# Sixteen Positions of Curiosity: Side Chains Against a DUF1307 Domain ProteinTarget, the DUF1307 domain-containing protein from Bacillota: MKKVLCAAFAAVILAGCSSGKEETKTMTCTAEQKSNGSTITQTIKFDYQGDNITKQDQKTVIIAPDKKTYEAMLPTLRAASLESKAKGVEGMSYSLKEDKDKFSITENIVFDITEINPKDYGTFTNQTLNGKKMVMDLEKTKENIEKSGLTCKK

Starting binder design: SLLAEFEDELENEDASISFALAVFKRVVSSFAPRKSPERIEEIYREFYDMIRSFFPSDSSDDGDYDPDDPARGYLRSRREFLAAFLDILARILQ

Structure prediction before any mutation:
Amino acid sequence: MKKVLCAAFAAVILAGCSSGKEETKTMTCTAEQKSNGSTITQTIKFDYQGDNITKQDQKTVIIAPDKKTYEAMLPTLRAASLESKAKGVEGMSYSLKEDKDKFSITENIVFDITEINPKDYGTFTNQTLNGKKMVMDLEKTKENIEKSGLTCKK
Amino acid sequence: SLLAEFEDELENEDASISFALAVFKRVVSSFAPRKSPERIEEIYREFYDMIRSFFPSDSSDDGDYDPDDPARGYLRSRREFLAAFLDILARILQ
């Protein structure tokens, strides 16, 4: 049984599931930075089972202070979209969504840590990673994410 | 040119670098005709410095996998790069 998303549709806990005793919990980490009236918000949700992170769902929201700034930033942020690089990568999804009424752009990247290989994860996180399987320890990740200026809550 | 030197140094398939480079090229092309050479050089240096924070000049050994810290540097650098972009944009729109 696949445990990547701990799908609500598979509510039956099987005795043979190595993580079946391991309820999926979520840790949410946030940071906010302002730049000349615009706001950048990062929100990262880590799903974990025991001490192992199984999913990283990150959102970056940029809110412009007005329509002029919003319209000026759109062509650049569209051109910088990672959608084509993420297409077809197993264990990953990417979206860039615009909300003209709120003058906002939201980038959402989801990594299935149990499926993505280290090389692909490294490609999108500015690292050279090798090996066969991602391993992300919950407490070490929390410590290091907080050193990057995010605040985490379980 | 500074841009050409920058691209030569950043030969890679890293998505974070591609993102940053696309933003940089777009900013330069949008604003270069309306700014002094000195101002354009300042913009290049700001983006160059931000992109170097993604790619330390250290060897590939310095980028070794740490299973406990795979996301740390990337999140701060991405947030700071976006802030620098928005700051430059705001100054240009004034």
């Amino acid at each position: 049984m696949k445990k990547v998303l701990c799908a609500a549709f598979a509510a039956v806990i099987l005795a043979g599931c190595s993580s079946g005793k391991e309820e999926t919990k979520t840790m949410t980490c946030t940071a906010e930075q302002k730049s000349n009236g615009s706001t950048i918000t990062q929100t990262i949700k880590f799903d974990y089972q025991g001490d192992n992170i199984t999913k990283q769902d990150q959102k970056t929201v940029i809110i412009a202070p007005d329509k002029k700034t919003y319209e000026a930033m759109l062509p650049t942020l569209r051109a910088a979209s990672l959608e084509s690089k993420a297409k077809g990568v197993e264990g990953m999804s990417y979206s860039l969504k615009e909300d003209k009424d709120k003058f906002s752009i939201t980038e959402n990247i989801v990594f299935d840590i149990t499926e993505i290989n280290p090389k692909d994860y490294g490609t999108f996180t500015n690292q050279t990673l090798n090996g066969k399987k991602m391993v992300m320890d919950l407490e070490k990740t929390k410590e290091n994410i907080e050193k990057s200026g995010l605040t985490c809550k379980k | 040119s500074l841009l050409a030197e920058f691209e030569d140094e950043l030969e890679n398939e890293d998505a974070s670098i591609s993102f940053a480079l696309a933003v940089f090229k777009r900013v330069v092309s949008s604003f270069a005709p309306r700014k002094s050479p000195e101002r354009i050089e300042e913009i290049y240096r700001e983006f160059y410095d931000m992109i170097r924070s993604f790619f330390p000049s250290d060897s590939s050994d310095d980028g070794d996998y740490d299973p406990d810290d795979p996301a740390r540097g990337y999140l701060r650098s991405r947030r700071e790069f976006l802030a620098a972009f928005l700051d430059i944009l705001a100054r240009i729109l004034q």

Every structure and every effect on binding described here is computed by a prediction model; none has been measured in a laboratory.

## Ala71Leu and Arg79Tyr

Both substitutions fall on the binder's helix 4. Ala71 only grazes the target's Tyr121, Gln127 and Ile145. Arg79 lies against target residues Ala31, Gln33 and Gln42, and its side chain hydrogen-bonds to both glutamines and to the backbone of Ser148. Can a bulkier residue 71 and an aromatic residue 79 serve as well?

Result: Computed binding goes down sharply, and the starting design remains the working design. The model finds no placement it trusts, so no new contacts can be read. One likely factor is that tyrosine lacks arginine's positive charge and several hydrogen-bonding groups.

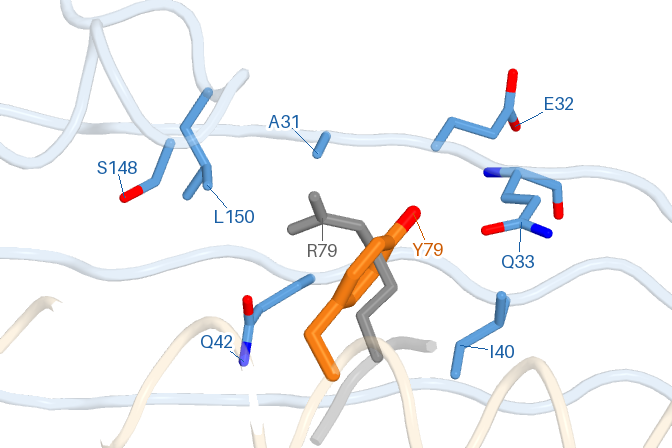
Arg79Tyr, with the old side chain in gray, the new one in orange and target residues including Gln33, Gln42 and Ser148 in blue. Each close-up shows one of several predicted models, with close polar atoms joined by dashes; the description keeps to bonds found in a majority of the models.

## Glu13Leu, Asp14Thr and Leu82Ala

Glu13, at the end of helix 1, brushes the target's Lys85 and Thr123. Asp14, in the loop that follows, rests on Asn126. Leu82, on helix 4, packs against Ile40 and Ile62. What follows when all three change, with Leu82 cut back to alanine?

Result: The variant is expected to be a much weaker binder, and the working design stands. Again the model settles on no reliable pose. Alanine offers far less greasy surface to the two isoleucines, which may contribute, though the three substitutions cannot be separated.

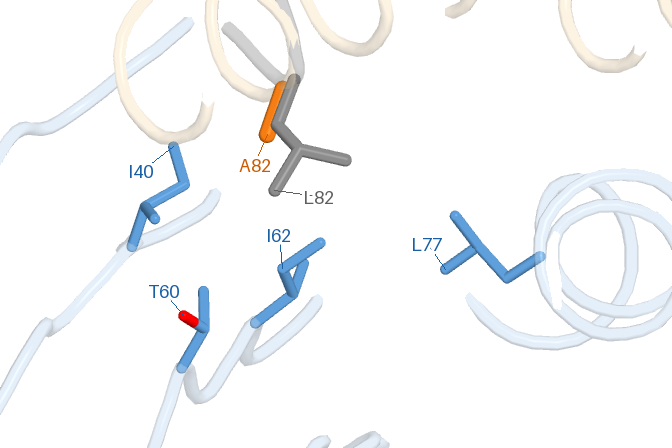
Leu82Ala beside the target's Ile40 and Ile62.

## Pro70His and Asp87His

Pro70, near the start of helix 4, touches the target's Tyr121, and its backbone hydrogen-bonds to Gln127. Farther along, Asp87 hydrogen-bonds to Asn36 and, through its backbone, to Ser35. Does histidine suit either place?

Result: The predicted effect is negative, so the working design is unchanged. Yet His70 gains contact with Gln127, Leu129 and Met136, and His87 keeps both hydrogen bonds. The binder shifts, however, and Ala15 on helix 2 loses its contacts with Thr123 and Phe124. That loss may outweigh the local gains.

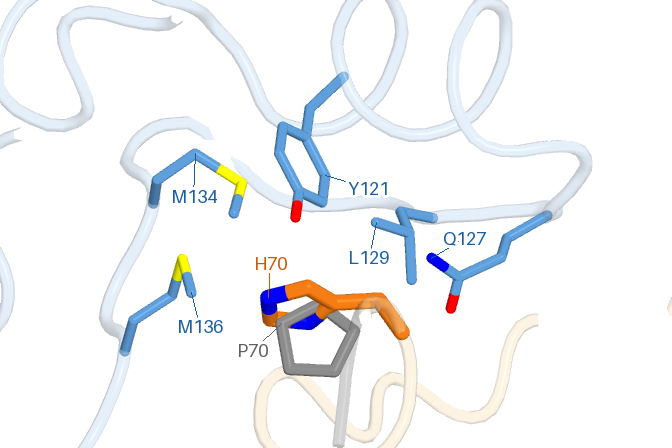
Pro70His near the target's Tyr121, Gln127, Leu129 and Met136.

## Glu13Arg, Asp14Ser, Asp68Glu and Pro70Ile

Glu13 and Asp14 are back in question, with the same slight contact to Lys85 and Thr123 and the same packing on Asn126. Asp68, at the start of helix 4, grazes Asn144, while Pro70 sits on Tyr121. What might a charge reversal, a smaller polar residue, a longer acid and a greasy side chain do together?

Result: Predicted affinity is higher, and this variant becomes the working design. Glu68 now reaches Met136, Asp137, Lys140 and Thr141, with a side-chain hydrogen bond to the backbone of Asp137. Ile70 touches Tyr121, Thr125 and Gln127; Ser14 hydrogen-bonds to Asn126; Arg13 has no steady contact. Glutamate's extra length plausibly helps it reach more of the target, but the gain belongs to the group.

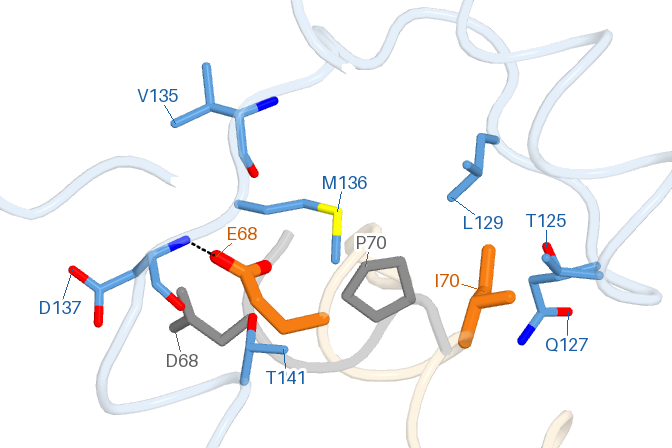
Asp68Glu and Pro70Ile among target residues including Gln127, Met136, Asp137 and Thr141.

## Val23Trp and Asp87Arg

Val23, on helix 2, packs against the target's Thr76 and Ala80. Asp87, on helix 4, still holds its hydrogen bonds to Ser35 and Asn36. Is there room for tryptophan at 23, and can arginine replace the acid at 87?

Result: This is expected to be a weaker binder, and the working design is kept. Trp23 touches Thr76 but not Ala80, Arg87 keeps only packing on Asn36, and Ala15 loses contact with Leu82 and Thr123. Tryptophan's bulk may be hard to fit where valine sat.

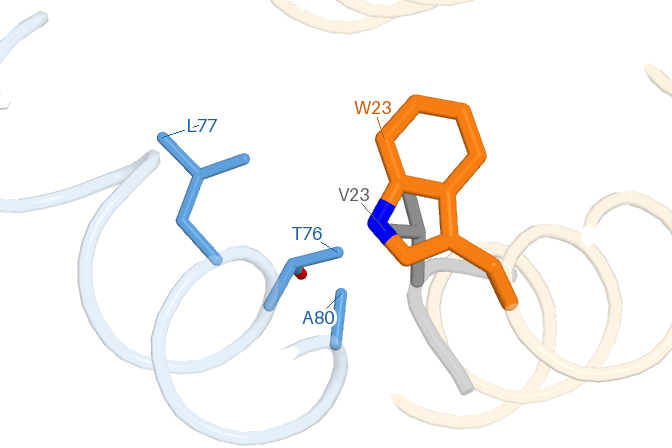
Val23Trp near the target's Thr76, Leu77 and Ala80.

## Phe19Leu, Arg72Leu and Arg76Val

Phe19, on helix 2, packs on the target's Leu77, Ala80 and Leu82. On helix 4, Arg72 rests on Asn144 and its backbone hydrogen-bonds to Ser148; the side chain of Arg76 hydrogen-bonds to the backbone of Lys147 and packs on Ser148. Could three smaller, greasy residues hold these places?

Result: Computed binding drops steeply, leaving the working design as it was. Leu19 touches only Ala79, while Leu72 and Val76 make no lasting contact. Neither leucine nor valine has a polar side-chain group to replace arginine's hydrogen bonding, a probable part of the loss.

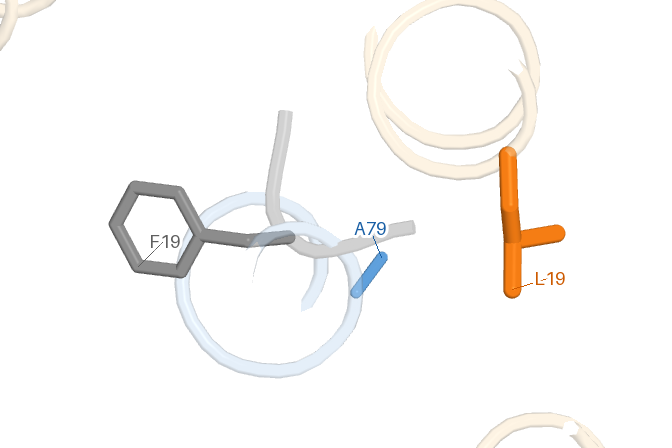
Phe19Leu near the target's Ala79, with the old binder laid onto the new pose.

## Arg76His, Arg78Asn, Ala83His and Ala90Leu

All four positions lie on helix 4. Arg76 bonds to the backbone of Lys147, and Arg78 forms a salt bridge with the target's Glu107. Ala83 packs on Gln33 and hydrogen-bonds through its backbone to Ser35; Ala90 rests on Asn36. How much change can this face of the helix absorb?

Result: Predicted affinity is far lower, and the working design does not change. No dependable pose emerges, so the new contacts are unknown. Asparagine is neutral and cannot form a salt bridge with Glu107, one plausible cost among four simultaneous changes.

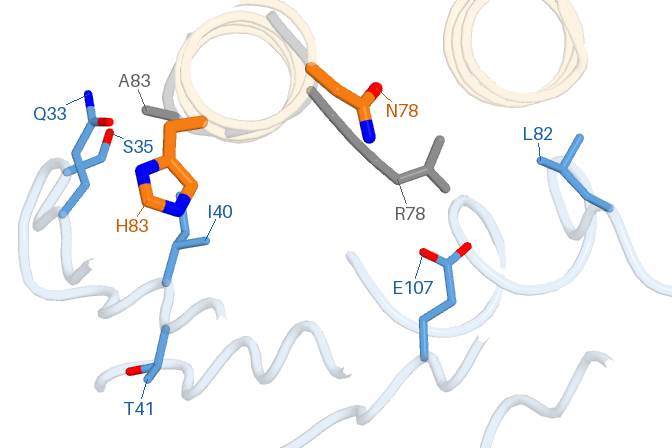
Ala83His and Arg78Asn near the target's Gln33, Ser35 and Glu107, with the variant laid onto the earlier design's pose.

## Ser18Gln and Tyr74Gln

Ser18, on helix 2, brushes the target's Lys85. Tyr74, on helix 4, hydrogen-bonds to Gln58 and packs against Gln58 and Thr125. If glutamine can also form hydrogen bonds, is the ring at 74 needed?

Result: The predicted effect is negative, and the working design carries on. Gln74 keeps the hydrogen bond to Gln58 and the contact with Thr125, but loses its packing on Gln58. Gln18 finds no steady partner, and Leu82 loses Ile40. The missing aromatic surface may matter, since the hydrogen bond alone survives the swap.

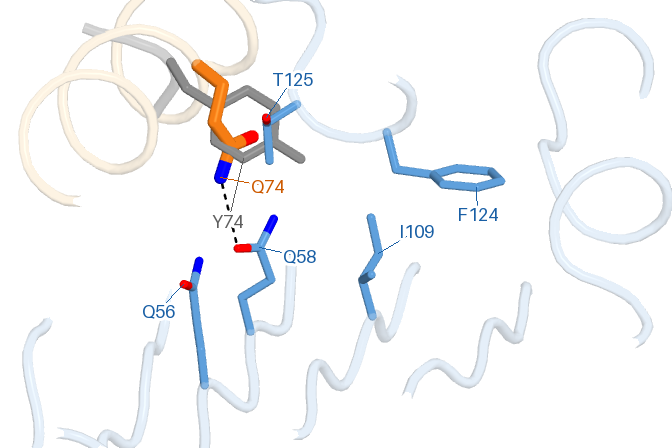
Tyr74Gln near the target's Gln58 and Thr125.

## Phe55Asp, Asp66Lys, Arg72Tyr and Ala83Ile

Phe55, in a loop, skims the target's Asn126. Asp66, in another loop, forms salt bridges with Lys132 and Lys140. Arg72 packs on Asn144 with a backbone hydrogen bond to Ser148, and Ala83 sits on Gln33 with its backbone bonded to Ser35. What does this mixture of charge and size changes do?

Result: The variant is expected to bind much more weakly, so the working design holds. Lys66 merely grazes Gln127 and Leu129; Asp55 and Tyr72 have no stable contacts. Ile83 touches Gln33 and Ile40 but loses the bond to Ser35. Lysine at 66 would repel the target's lysines rather than pair with them, a likely contributor.

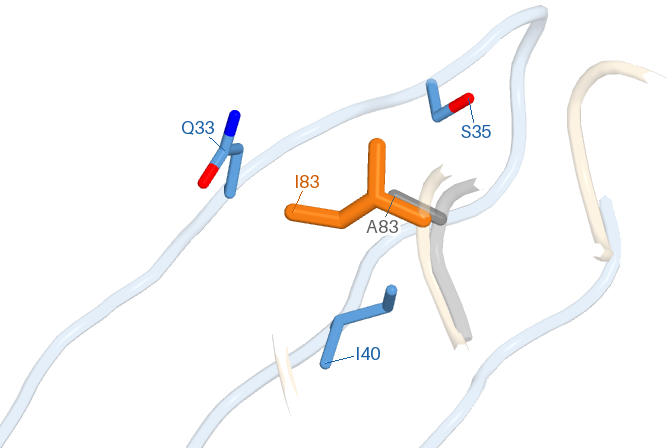
Ala83Ile near the target's Gln33, Ser35 and Ile40.

## Phe19Arg, Val27Thr and Asp69Glu

Phe19 again packs on the target's Leu77, Ala80 and Leu82. Val27, also on helix 2, skims Thr76, and Asp69 on helix 4 lightly touches Lys140 and Asn144. What happens when the large greasy residue becomes charged, alongside two milder changes?

Result: Computed binding goes up, and this variant is the new working design. The Arg19 side chain hydrogen-bonds to the backbone of Ala79 and Ser81 and packs on Ala79. Thr27 and Glu69 still make only light contact. Ser14 loses Asn126, while Ala20 gains Thr76 and Ala79. Arginine's polar end may suit the exposed backbone here, but the three effects are not isolated.

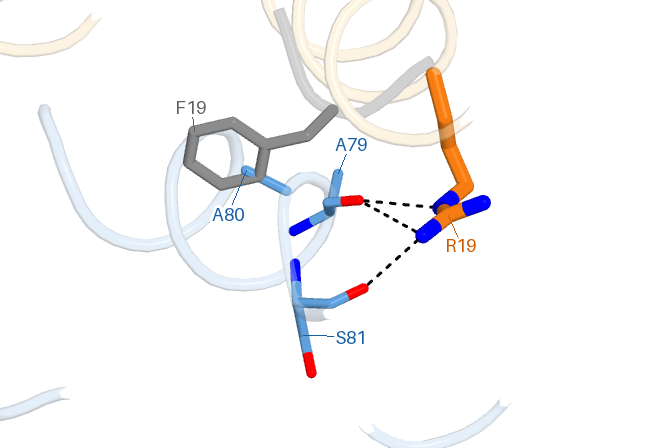
Phe19Arg near the target's Ala79, Ala80 and Ser81, with the old binder laid onto the new pose.

## Ala20Met and Arg78Lys

Ala20, on helix 2, packs on the target's Thr76, Ala79 and Ala80. Arg78, on helix 4, has its salt bridge with Glu107, a side-chain hydrogen bond to the backbone of Ala80 and contact with Leu82. Does a longer greasy residue help at 20, and will a different positive residue do at 78?

Result: Predicted affinity is higher, and the working design now includes both substitutions. Met20 keeps Ala79 and Ala80 but not Thr76. Lys78 retains only the salt bridge. Elsewhere, Phe31 gains Lys68, Phe47 gains Thr76 and Glu68 gains Asn144, while Arg19 loses some of its contacts. Keeping a positive charge opposite Glu107 probably makes lysine tolerable; which substitution brings the gain is unclear.

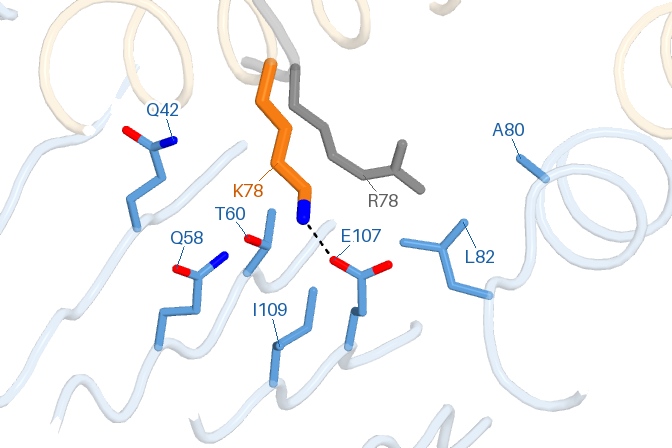
Arg78Lys near the target's Ala80, Leu82 and Glu107.

## Phe54Tyr, Asp64Pro and Ile70Ala

Phe54, on helix 3, brushes the target's Asn126. Asp64, in a loop, has no steady contact. Ile70, on helix 4, now packs on Gln127 and Leu129. How much does trimming Ile70 matter when two outlying positions change as well?

Result: Computed binding is essentially unchanged, and the working design is retained. Ala70 still touches Gln127 and Leu129, Tyr54 gains a backbone hydrogen bond to Asn126, and Pro64 grazes Thr128, Leu129 and Asn130. Tyr65 exchanges Gln127 for Pro118 and Asn130, while Pro67 loses Leu129. These gains and losses may roughly cancel.

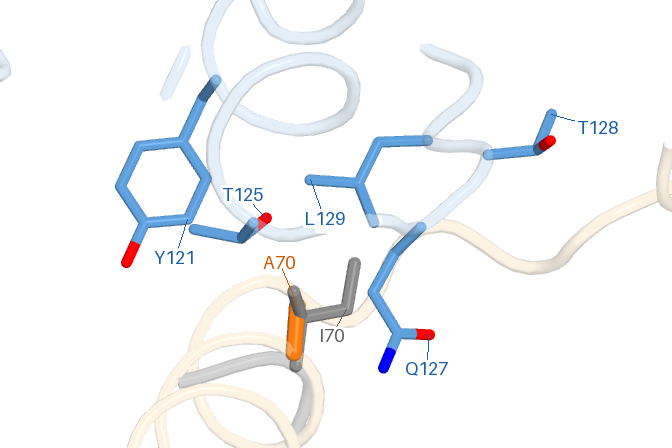
Ile70Ala near the target's Gln127 and Leu129.

## Tyr65Val and Tyr74Asn

Tyr65, in the loop before helix 4, packs on the target's Gln127. Tyr74 keeps its hydrogen bond to Gln58 and its contact with Thr125. Can two smaller residues take over from these tyrosines?

Result: The variant is expected to be a weaker binder, and the working design stays in place. Val65 only skims Leu129 and Lys132. Asn74 hydrogen-bonds to the backbone of Thr125 but no longer to Gln58, and Glu68 loses Asn144. Both replacements lack an aromatic ring, a plausible source of lost contact.

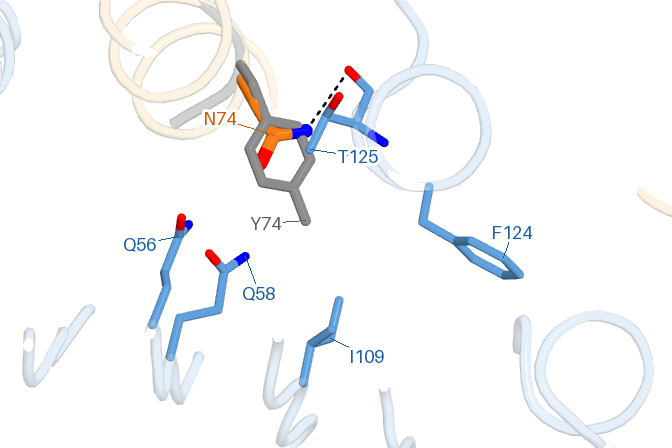
Tyr74Asn near the target's Gln58 and Thr125.

## Thr27Met, Phe55Asn, Tyr74Phe and Leu75Gln

Thr27 lightly touches the target's Ala72, Pro75 and Thr76, and Phe55 brushes Asn126. Tyr74 bonds to Gln58; its neighbor Leu75 packs on Ile44, with a backbone hydrogen bond to Gln42. Is the ring at 74 enough without its hydroxyl, given these companions?

Result: The predicted effect is negative, so the working design remains. Phe74 packs on Ile109 and Thr125 but loses the hydrogen bond to Gln58. Gln75 keeps its old contacts and bonds to Gln58 itself; Met27 packs on Ala72, and Asn55 has no firm contact. Phenylalanine's missing hydroxyl may be part of the cost, though Gln75 partly covers for it.

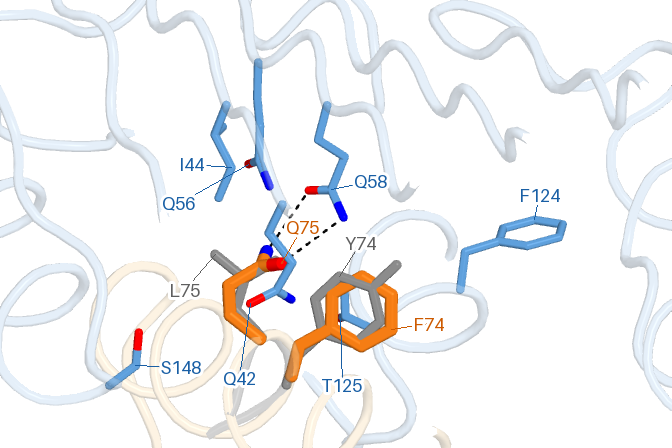
Leu75Gln and Tyr74Phe near the target's Gln42, Ile44, Gln58 and Thr125.

## Pro67Asn, Glu69Leu, Ile70Val and Tyr74His

These substitutions cluster at the start of helix 4. Pro67 packs on the target's Leu129, Met134 and Met136; Glu69 brushes Asn144; Ile70 covers Gln127 and Leu129; Tyr74 bonds to Gln58. Can this stretch change all at once?

Result: Predicted affinity is lower, and the working design is not replaced. Asn67 has no steady contact, Leu69 and Val70 make only glancing ones, and His74 keeps Thr125 but loses Gln58. Asp66 also loses its salt bridge with Lys140. Polar asparagine is a poor match for the greasy patch that Pro67 covered, which may explain part of the drop.

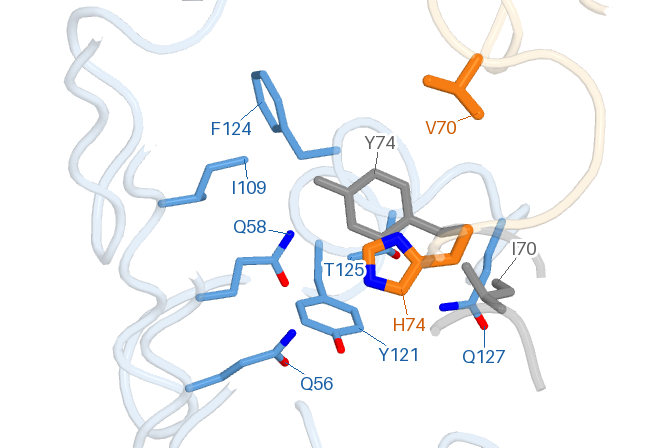
Tyr74His and Ile70Val near the target's Gln58, Thr125 and Gln127.

## Met20Leu, Phe24Leu, Arg79Gln and Leu82Ile

Met20 packs on the target's Ala79 and Ala80, and nearby Phe24 skims Thr76. Arg79 still spans Ala31, Gln33, Gln42 and the backbone of Ser148, while Leu82 covers Ile40 and Ile62. Are these closer relatives good enough?

Result: Computed binding goes down, and the working design stands. Ile82 keeps both isoleucines, but Leu20 retains only Ala79 and Leu24 has no stable contact. Gln79 holds on to Gln42 alone. Glutamine is shorter than arginine and uncharged, a likely reason for its smaller reach.

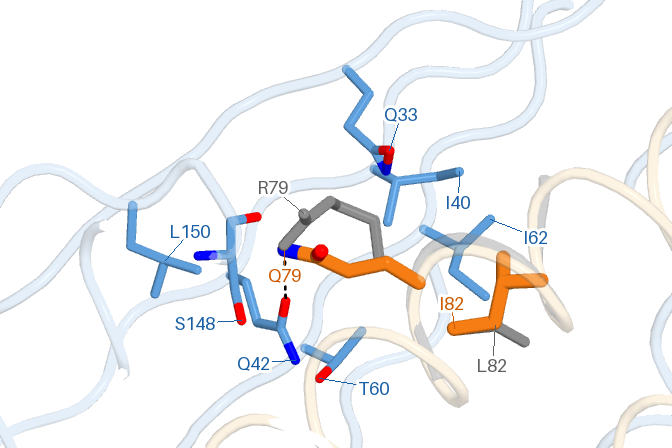
Arg79Gln and Leu82Ile near the target's Gln33, Ile40, Gln42, Ile62 and Ser148.

## The overall best design

The best design overall is the variant that added Ala20Met and Arg78Lys to the earlier gains. Relative to the start it carries Glu13Arg, Asp14Ser, Phe19Arg, Ala20Met, Val27Thr, Asp68Glu, Asp69Glu, Pro70Ile and Arg78Lys. It is predicted to bind far better than the starting design, with a confident modelled interface.

Final binder design: SLLAEFEDELENRSASISRMLAVFKRTVSSFAPRKSPERIEEIYREFYDMIRSFFPSDSSDDGDYDPEEIARGYLRSKREFLAAFLDILARILQ

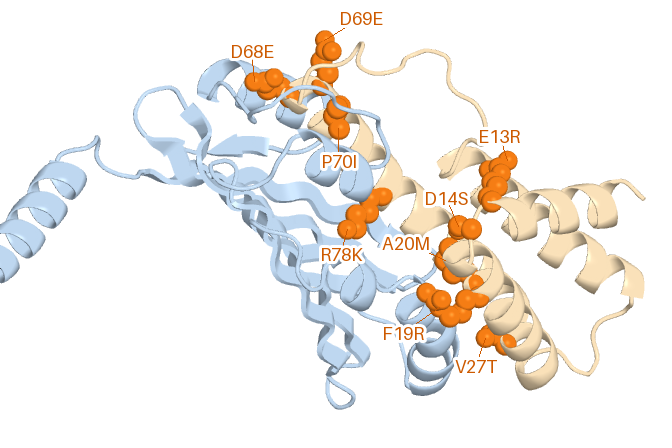
The whole final complex, with the target in pale blue, the binder in pale orange and the side chains that differ from the start as orange spheres.

## What this target wants from a binder

The predictions favor a binder whose helix 4 carries most of the interface. At its center, position 74 favors tyrosine, which offers both a ring and a hydrogen bond to the target's Gln58; glutamine, asparagine, phenylalanine and histidine all appear in weaker predicted variants, though always with other changes. Position 79 favors arginine for its reach to Gln33, Gln42 and Ser148. Arginine also looks preferable at 72 and 76, while 78 seems to need a positive charge facing Glu107, with lysine acceptable.

Greasy contacts matter beside these polar ones. Leucine at 82 covers Ile40 and Ile62, and proline at 67 covers Leu129, Met134 and Met136. Position 83 appears to favor small alanine, since histidine and isoleucine both accompany large predicted losses. Position 70 is more forgiving: isoleucine and alanine give similar computed results in their respective settings.

Acids suit the edge near the target's lysines: aspartate at 66 pairs with Lys140, and glutamate at 68 reaches the surface around it. Aspartate at 87 also looks worth keeping beside Ser35 and Asn36. On helix 2, methionine at 20 and valine at 23 fit the current pose, and arginine at 19 belongs to a favorable set.

The main things to avoid are a positive charge at 66, loss of the arginines on helix 4, and extra bulk at 23 or 83. Because most substitutions were made in groups, these remain predicted preferences, not isolated effects.